The target is a CdiI immunity protein domain-containing protein from Acinetobacter: MGIAIIIYNKQDDIKSFYLGSFSAFFSQINGAKLENMPVFRDLIDNSNNENDFFIENIDLIKFIDEITQLLESYDSIYLSENLRLSLQDFLLFVNGKILDEYKLLIS

The starting design is a 72-residue minibinder: MRKMTEEEAIELMDIFEKKFEKIVKDPELKEIGKKFFSSYKDKVKEYIKKGKSPKRVLHTFIKFADKLEKLA

Predicted structure:
């Protein structure tokens, strides 16, 4: 069972980013300090739900900023190489895009 | 945050299909993809009708759609 970021717009610009199994993801993220990352924290709190969910109203700009800060912090040592690469790929995908046009799903 | 509806799941799968159709030029690969997308939309509808979460079907769909995109 796994968790992924799916981001898309109406112009068929869609991509997914696999974040790992639920257990591996939680283990890594619990090792990192998330006190000032509320969007990332909401993702963690909801990612254990086996029901489908759709994150509307997520502040995509703030989410991107939180991921950037996490990857640049010493706390990134708790993240596996695969998770770091997936988050970096997500940041590369969103770079230069008009974010108001995009929806984000965490599944 | 809320559950994804059937309509939203189908919309997501339609967006992946549109992207695939833009990228792929080979008519045989287009036909393979068309059957794949139709089959997985039917699976999602079936799971929702039965009161089952379509989450695993969507994850499998996304993984396979990514693989098809790389072949294109």

The site spans several target strands, carrying I6, Y8, I14, S16, F53, F54 and L105, and nearby loops rich in polar residues such as K10, D12, E50 and D52. Every structure and outcome here is a computer prediction, and none has been measured.

The first design makes the substitution K3E in the binder's N-terminal loop, and it scores about level with the start. The model cannot place the starting binder on the target with confidence. E3 is modelled with a hydrogen bond to target N51, but this brings no clear gain and the substitution is dropped.

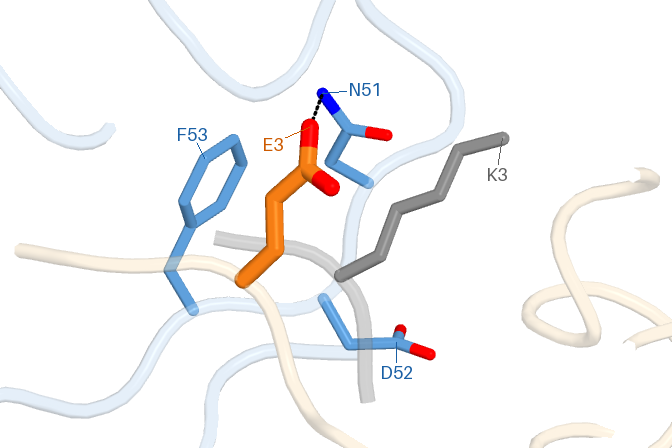
K3E near target N51, D52 and F53, with the old side chain gray, the new one orange and target residues blue. Only one of the repeated predictions is pictured each time, with dashes for its possible hydrogen bonds; only those that persist from model to model count as bonds in the text.

E8N/D66N replaces acids with neutral amides in helices 1 and 3, and the predicted binding hardly moves. The binder's placement remains uncertain, so there are no contacts to interpret.

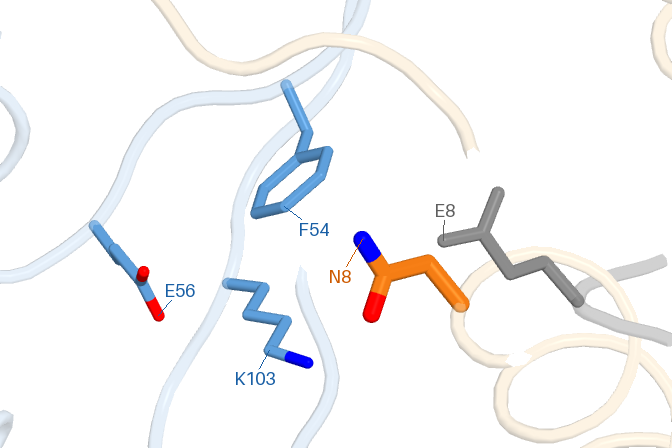
E8N with target F54, E56 and K103.

K19R, in helix 1, also scores on a par with the start. Arginine keeps the positive charge, and the binder still has no reliable position.

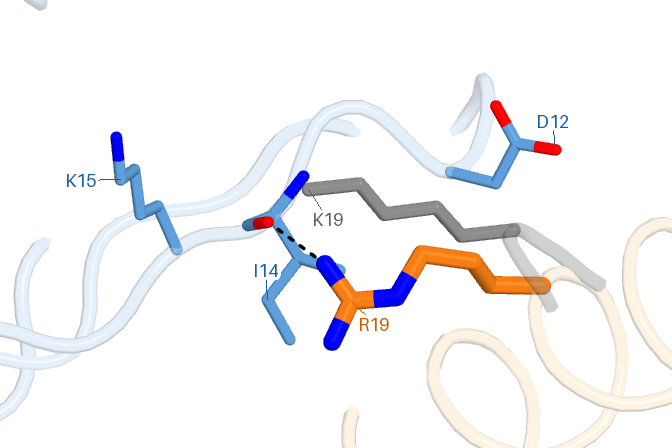
K19R with target D12, I14 and K15.

M1Q/P54N alters two loop positions and is computed to be neutral. Q1 lies against target N46, F54 and E56, hydrogen bonding to the last, while N54 only grazes target N51, D52 and F53. The start remains the best design so far.

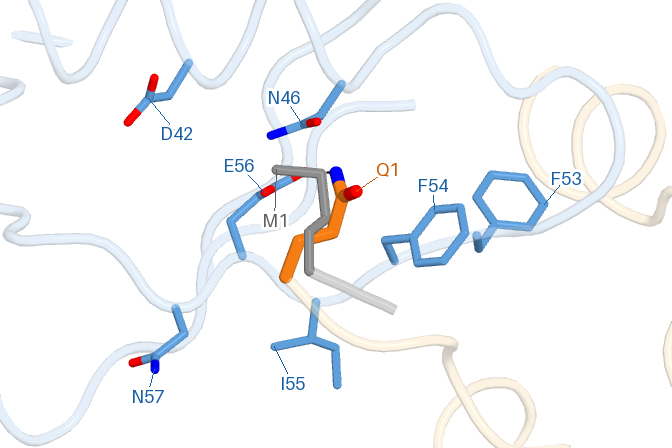
M1Q among target D42, N46 and F53 through N57.

L58K, in helix 3, scores below the start. Neither version is placed reliably, so contacts cannot explain the drop. Trading a hydrophobic side chain for a charged one may disturb the binder's own core.

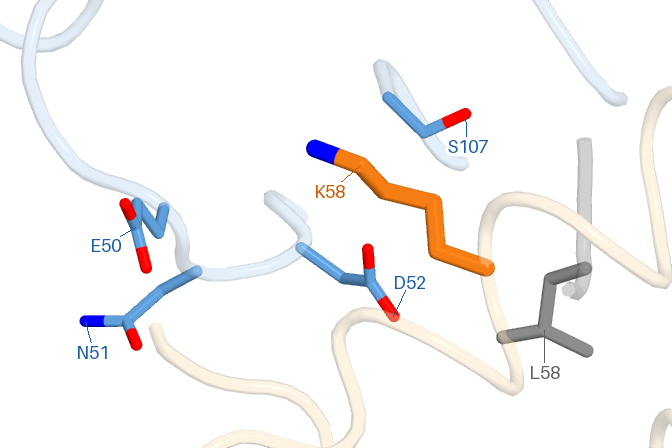
L58K with target E50, N51, D52 and S107.

L12F/F16G, both in helix 1, makes no clear difference to predicted affinity. F12 reaches a hydrophobic patch formed by target I6, Y8 and I14, while G16 makes no lasting contact. A gain at one position could be masking a loss at the other, since glycine also tends to weaken helices.

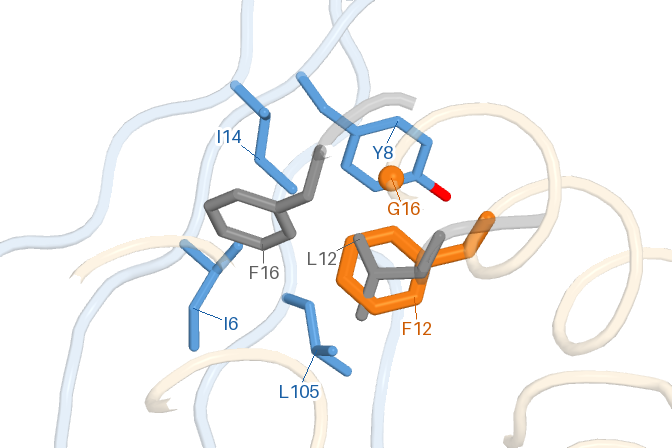
L12F/F16G with target I6, Y8, I14 and L105.

With K55R/H59R in helix 3, the design again scores about the same as the start. R55 rests against target D52 and F53 and hydrogen bonds to the D52 backbone. R59 merely brushes target M1, G2 and S107. Neither is kept.

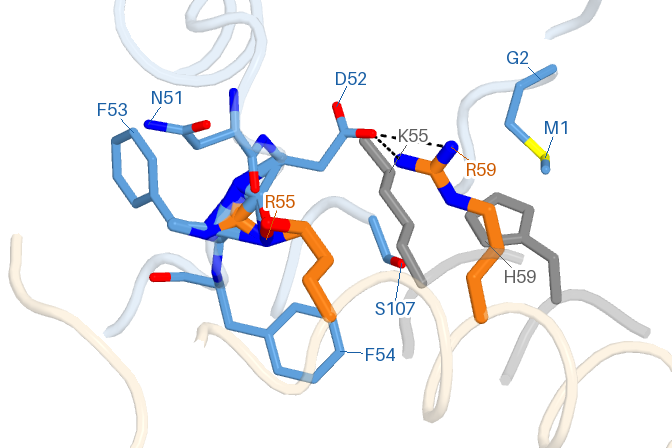
K55R/H59R with target M1, G2, N51 through F54, and S107.

L12M is computed to be favorable and becomes the best design so far. Where the leucine version had no dependable placement, M12 settles against target Y8 and I14. Methionine is hydrophobic, unbranched and flexible, which may help it fit this patch. Phenylalanine reached it too, but only in a design that also lost F16.

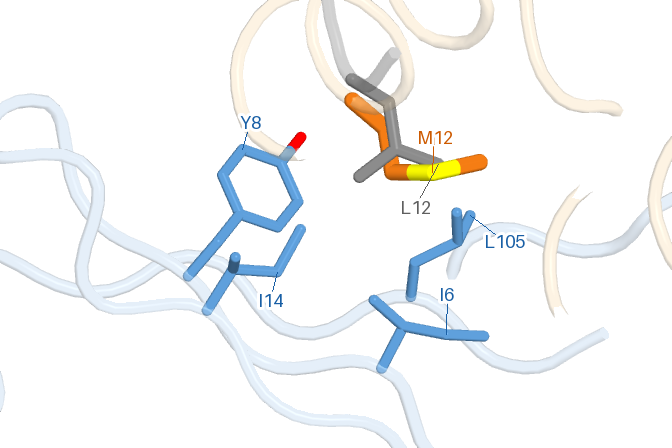
L12M with target I6, Y8, I14 and L105.

M1F/F16E scores level with the L12M design and is set aside. F1 keeps methionine's contacts with target L43 and N46 but loses F54 and E56, while E16 touches target I14 as phenylalanine did. Elsewhere, binder E11 loses its salt bridge to target K103, and binder I62 gains contact with target I14, among other shifts that may cancel out.

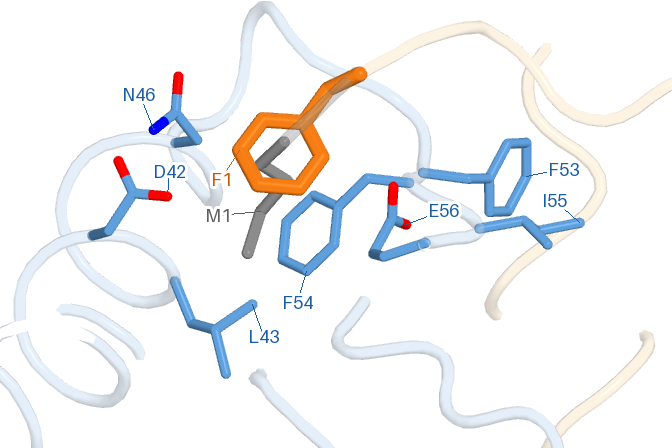
M1F with target D42, L43, N46 and F53 through E56.

M4A/I15T is expected to enhance affinity greatly, and both substitutions are carried forward. In the N-terminal loop, A4 gives up methionine's contacts with target F53 and L105, and its backbone hydrogen bond moves from target F53 to D52. In helix 1, T15 keeps isoleucine's contacts with target Y8, D12 and I14 and adds a hydrogen bond to the backbone of target N9. Binder K18 and K19 also gain contacts with that target loop. Threonine's hydroxyl plausibly suits this polar edge, though the two substitutions share the credit.

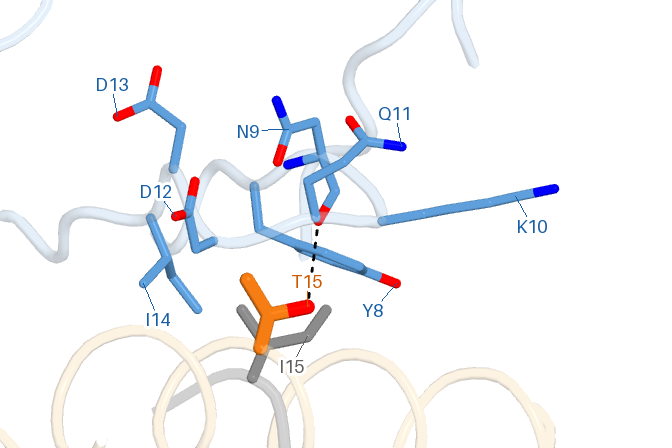
I15T beside target Y8 through I14.

A4K scores far below the best design so far. Alanine's backbone hydrogen bond with target D52 disappears, and lysine finds no consistent partner. Binder M1 also loses target D42 and L43, and binder M12 loses target I6. A long, charged side chain here seems to unseat the N-terminal loop, so alanine stays.

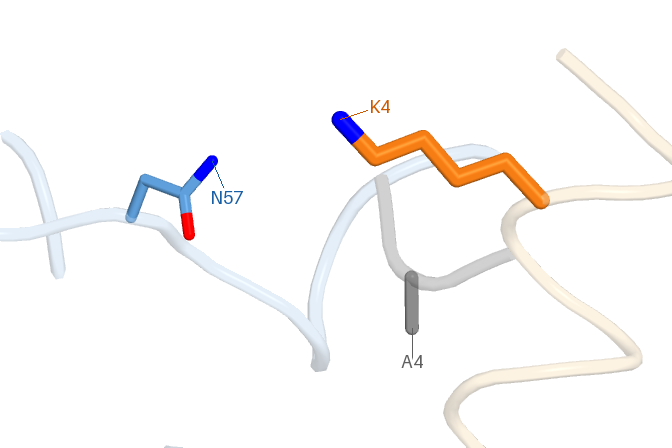
A4K with target N57, the old binder laid onto the new pose.

A9L/D66E is computed to be favorable and becomes the new best design so far. In helix 1, A9 had no regular contact with the target, whereas L9 reaches its hydrophobic L105. In helix 3, E66 hydrogen bonds to target S16 just as aspartate did, and binder H59 loses touch with target G2. The added hydrophobic contact is the likelier source of the gain, though it is not tested alone.

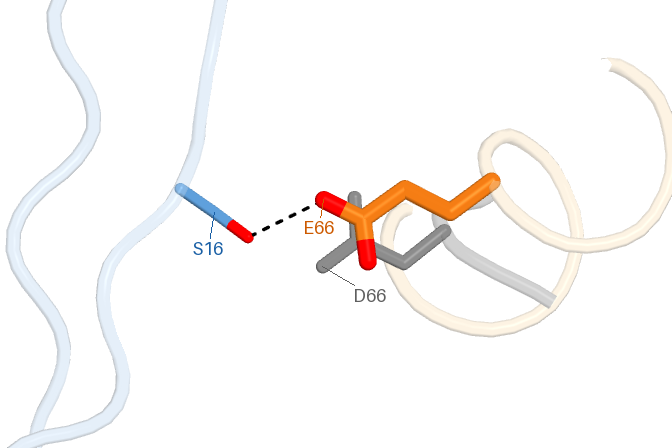
D66E with target S16.

R2E/R56F is expected to reduce affinity sharply, and the model can no longer place the binder reliably. In the N-terminal loop, R2 had paired its backbone with target F54 and formed a salt bridge with target E56, while R56 in helix 3 lay against target M1. Glutamate at position 2 would face a like charge, a plausible cause, although F56 may contribute. Both arginines stay.

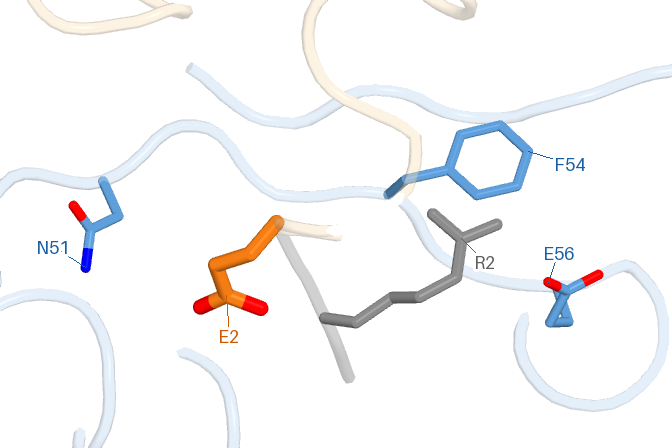
R2E with target N51, F54 and E56, the variant laid onto the earlier design's pose.

E8K/E66D scores below the best design so far. Position 8 keeps its backbone hydrogen bond to target Y8, but lysine leans on target E56 where glutamate touched F54. D66 still hydrogen bonds to target S16. Losing the F54 contact may matter, but these small shifts do not settle which substitution is responsible.

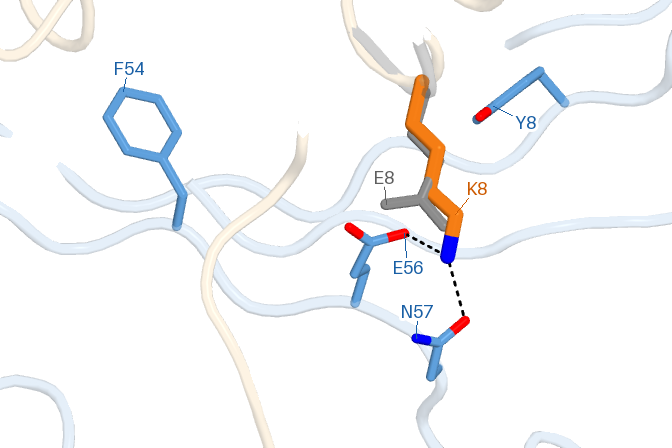
E8K with target Y8, F54, E56 and N57.

L9F/F16Y, both in helix 1, scores above the best design so far and replaces it. F9 keeps the contact with target L105 and extends to D52. Y16 stays against target I14 and adds a hydrogen bond to target S16, which binder E66 no longer bonds to. Binder S53 gains a hydrogen bond to target E50, and the backbone of binder M1 gains one to target D59. Both new side chains appear to add an interaction while preserving the hydrophobic one.

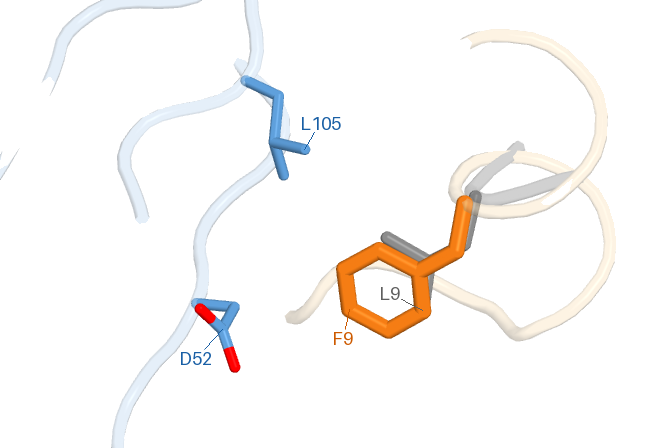
L9F with target D52 and L105.

Y16L is computed to be unfavorable. Leucine still touches target I14 but cannot hydrogen bond to S16, and farther away binder S53 loses its hydrogen bonds to target E50. This single substitution shows that the model prefers tyrosine to leucine here, probably for a ring that covers I14 while holding a hydroxyl toward S16.

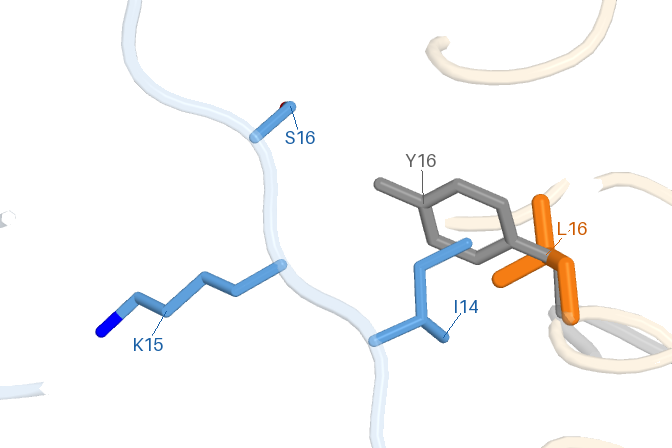
Y16L with target I14, K15 and S16.

Y40E/R56K is expected to reduce affinity. Position 40, in helix 2, stays clear of the target with either residue, and K56 touches target M1 as arginine did. However, hydrogen bonds from binder S53 to target E50 and from binder K55 to the backbone of target N49 are lost. The effect may be indirect, through the binder's own shape.

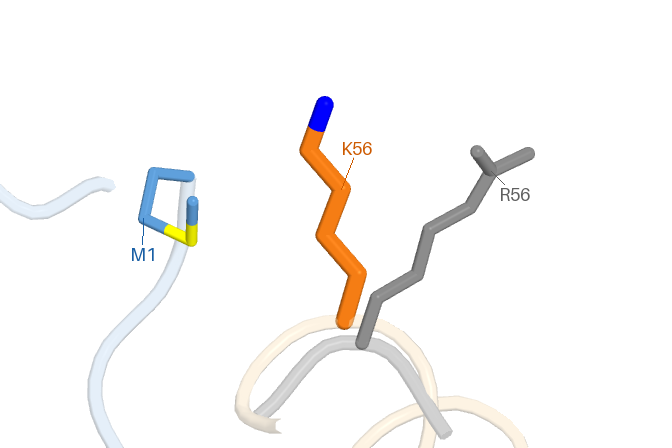
R56K with target M1.

F9H/I62Q scores far below the best design so far. H9 hydrogen bonds to target D52 but loses L105, and Q62, in helix 3, puts a polar amide against target I6 where isoleucine had been. Binder E8 and M1 lose their backbone hydrogen bonds to target Y8 and D59. Both substitutions remove hydrophobic character beside hydrophobic target residues, which probably outweighs the new hydrogen bond.

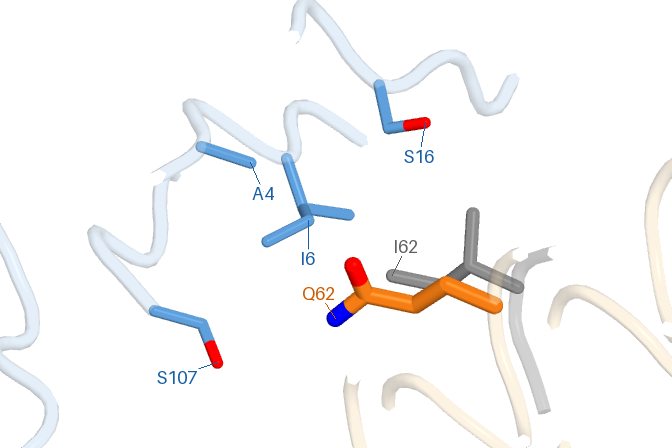
I62Q with target A4, I6, S16 and S107.

The best design overall is the one produced by L9F/F16Y, carrying M4A, A9F, L12M, I15T, F16Y and D66E relative to the start. It scores far above the starting design, and its interface is predicted with confidence.

Its sequence is: MRKATEEEFIEMMDTYEKKFEKIVKDPELKEIGKKFFSSYKDKVKEYIKKGKSPKRVLHTFIKFAEKLEKLA

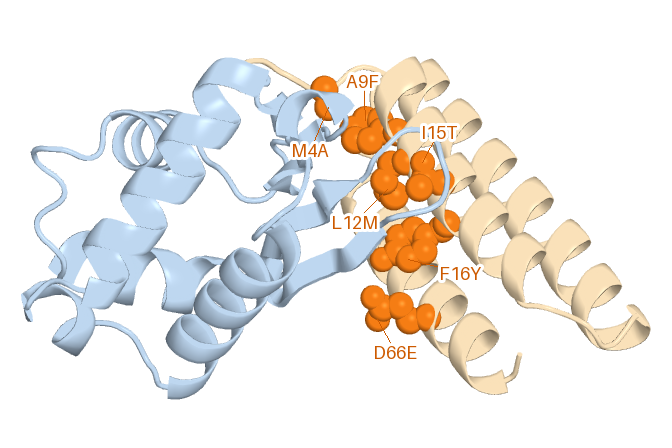
The whole final complex, with the target pale blue, the binder pale orange and side chains that differ from the start as orange spheres.

For this target, the predictions favor a hydrophobic center supplied mainly by helix 1. Binder M12 covers target I6, Y8 and I14, F9 meets target L105, and I62 from helix 3 joins them at target I6. At the edge of that patch, they favor side chains that combine close contact with a hydroxyl: binder T15 toward the backbone of target N9, and Y16 toward target S16. Of these, positions 12 and 16 have the support of single substitutions.

Around the center, the favored design matches the target's charges, pairing binder R2 with target E56, binder E11 with target K103, and binder K22 with target D12. Its N-terminal loop makes backbone hydrogen bonds to target F54 and D52, with a small alanine at position 4, while binder S53, K55 and H59 hydrogen bond to target E50, N49 and S107, respectively.

The predictions argue against lysine at binder positions 4 and 58 and leucine in place of Y16. With less certainty, because the substitutions came in pairs, they also disfavor reversing the charge at positions 2 or 8 and putting polar side chains at 9 or 62.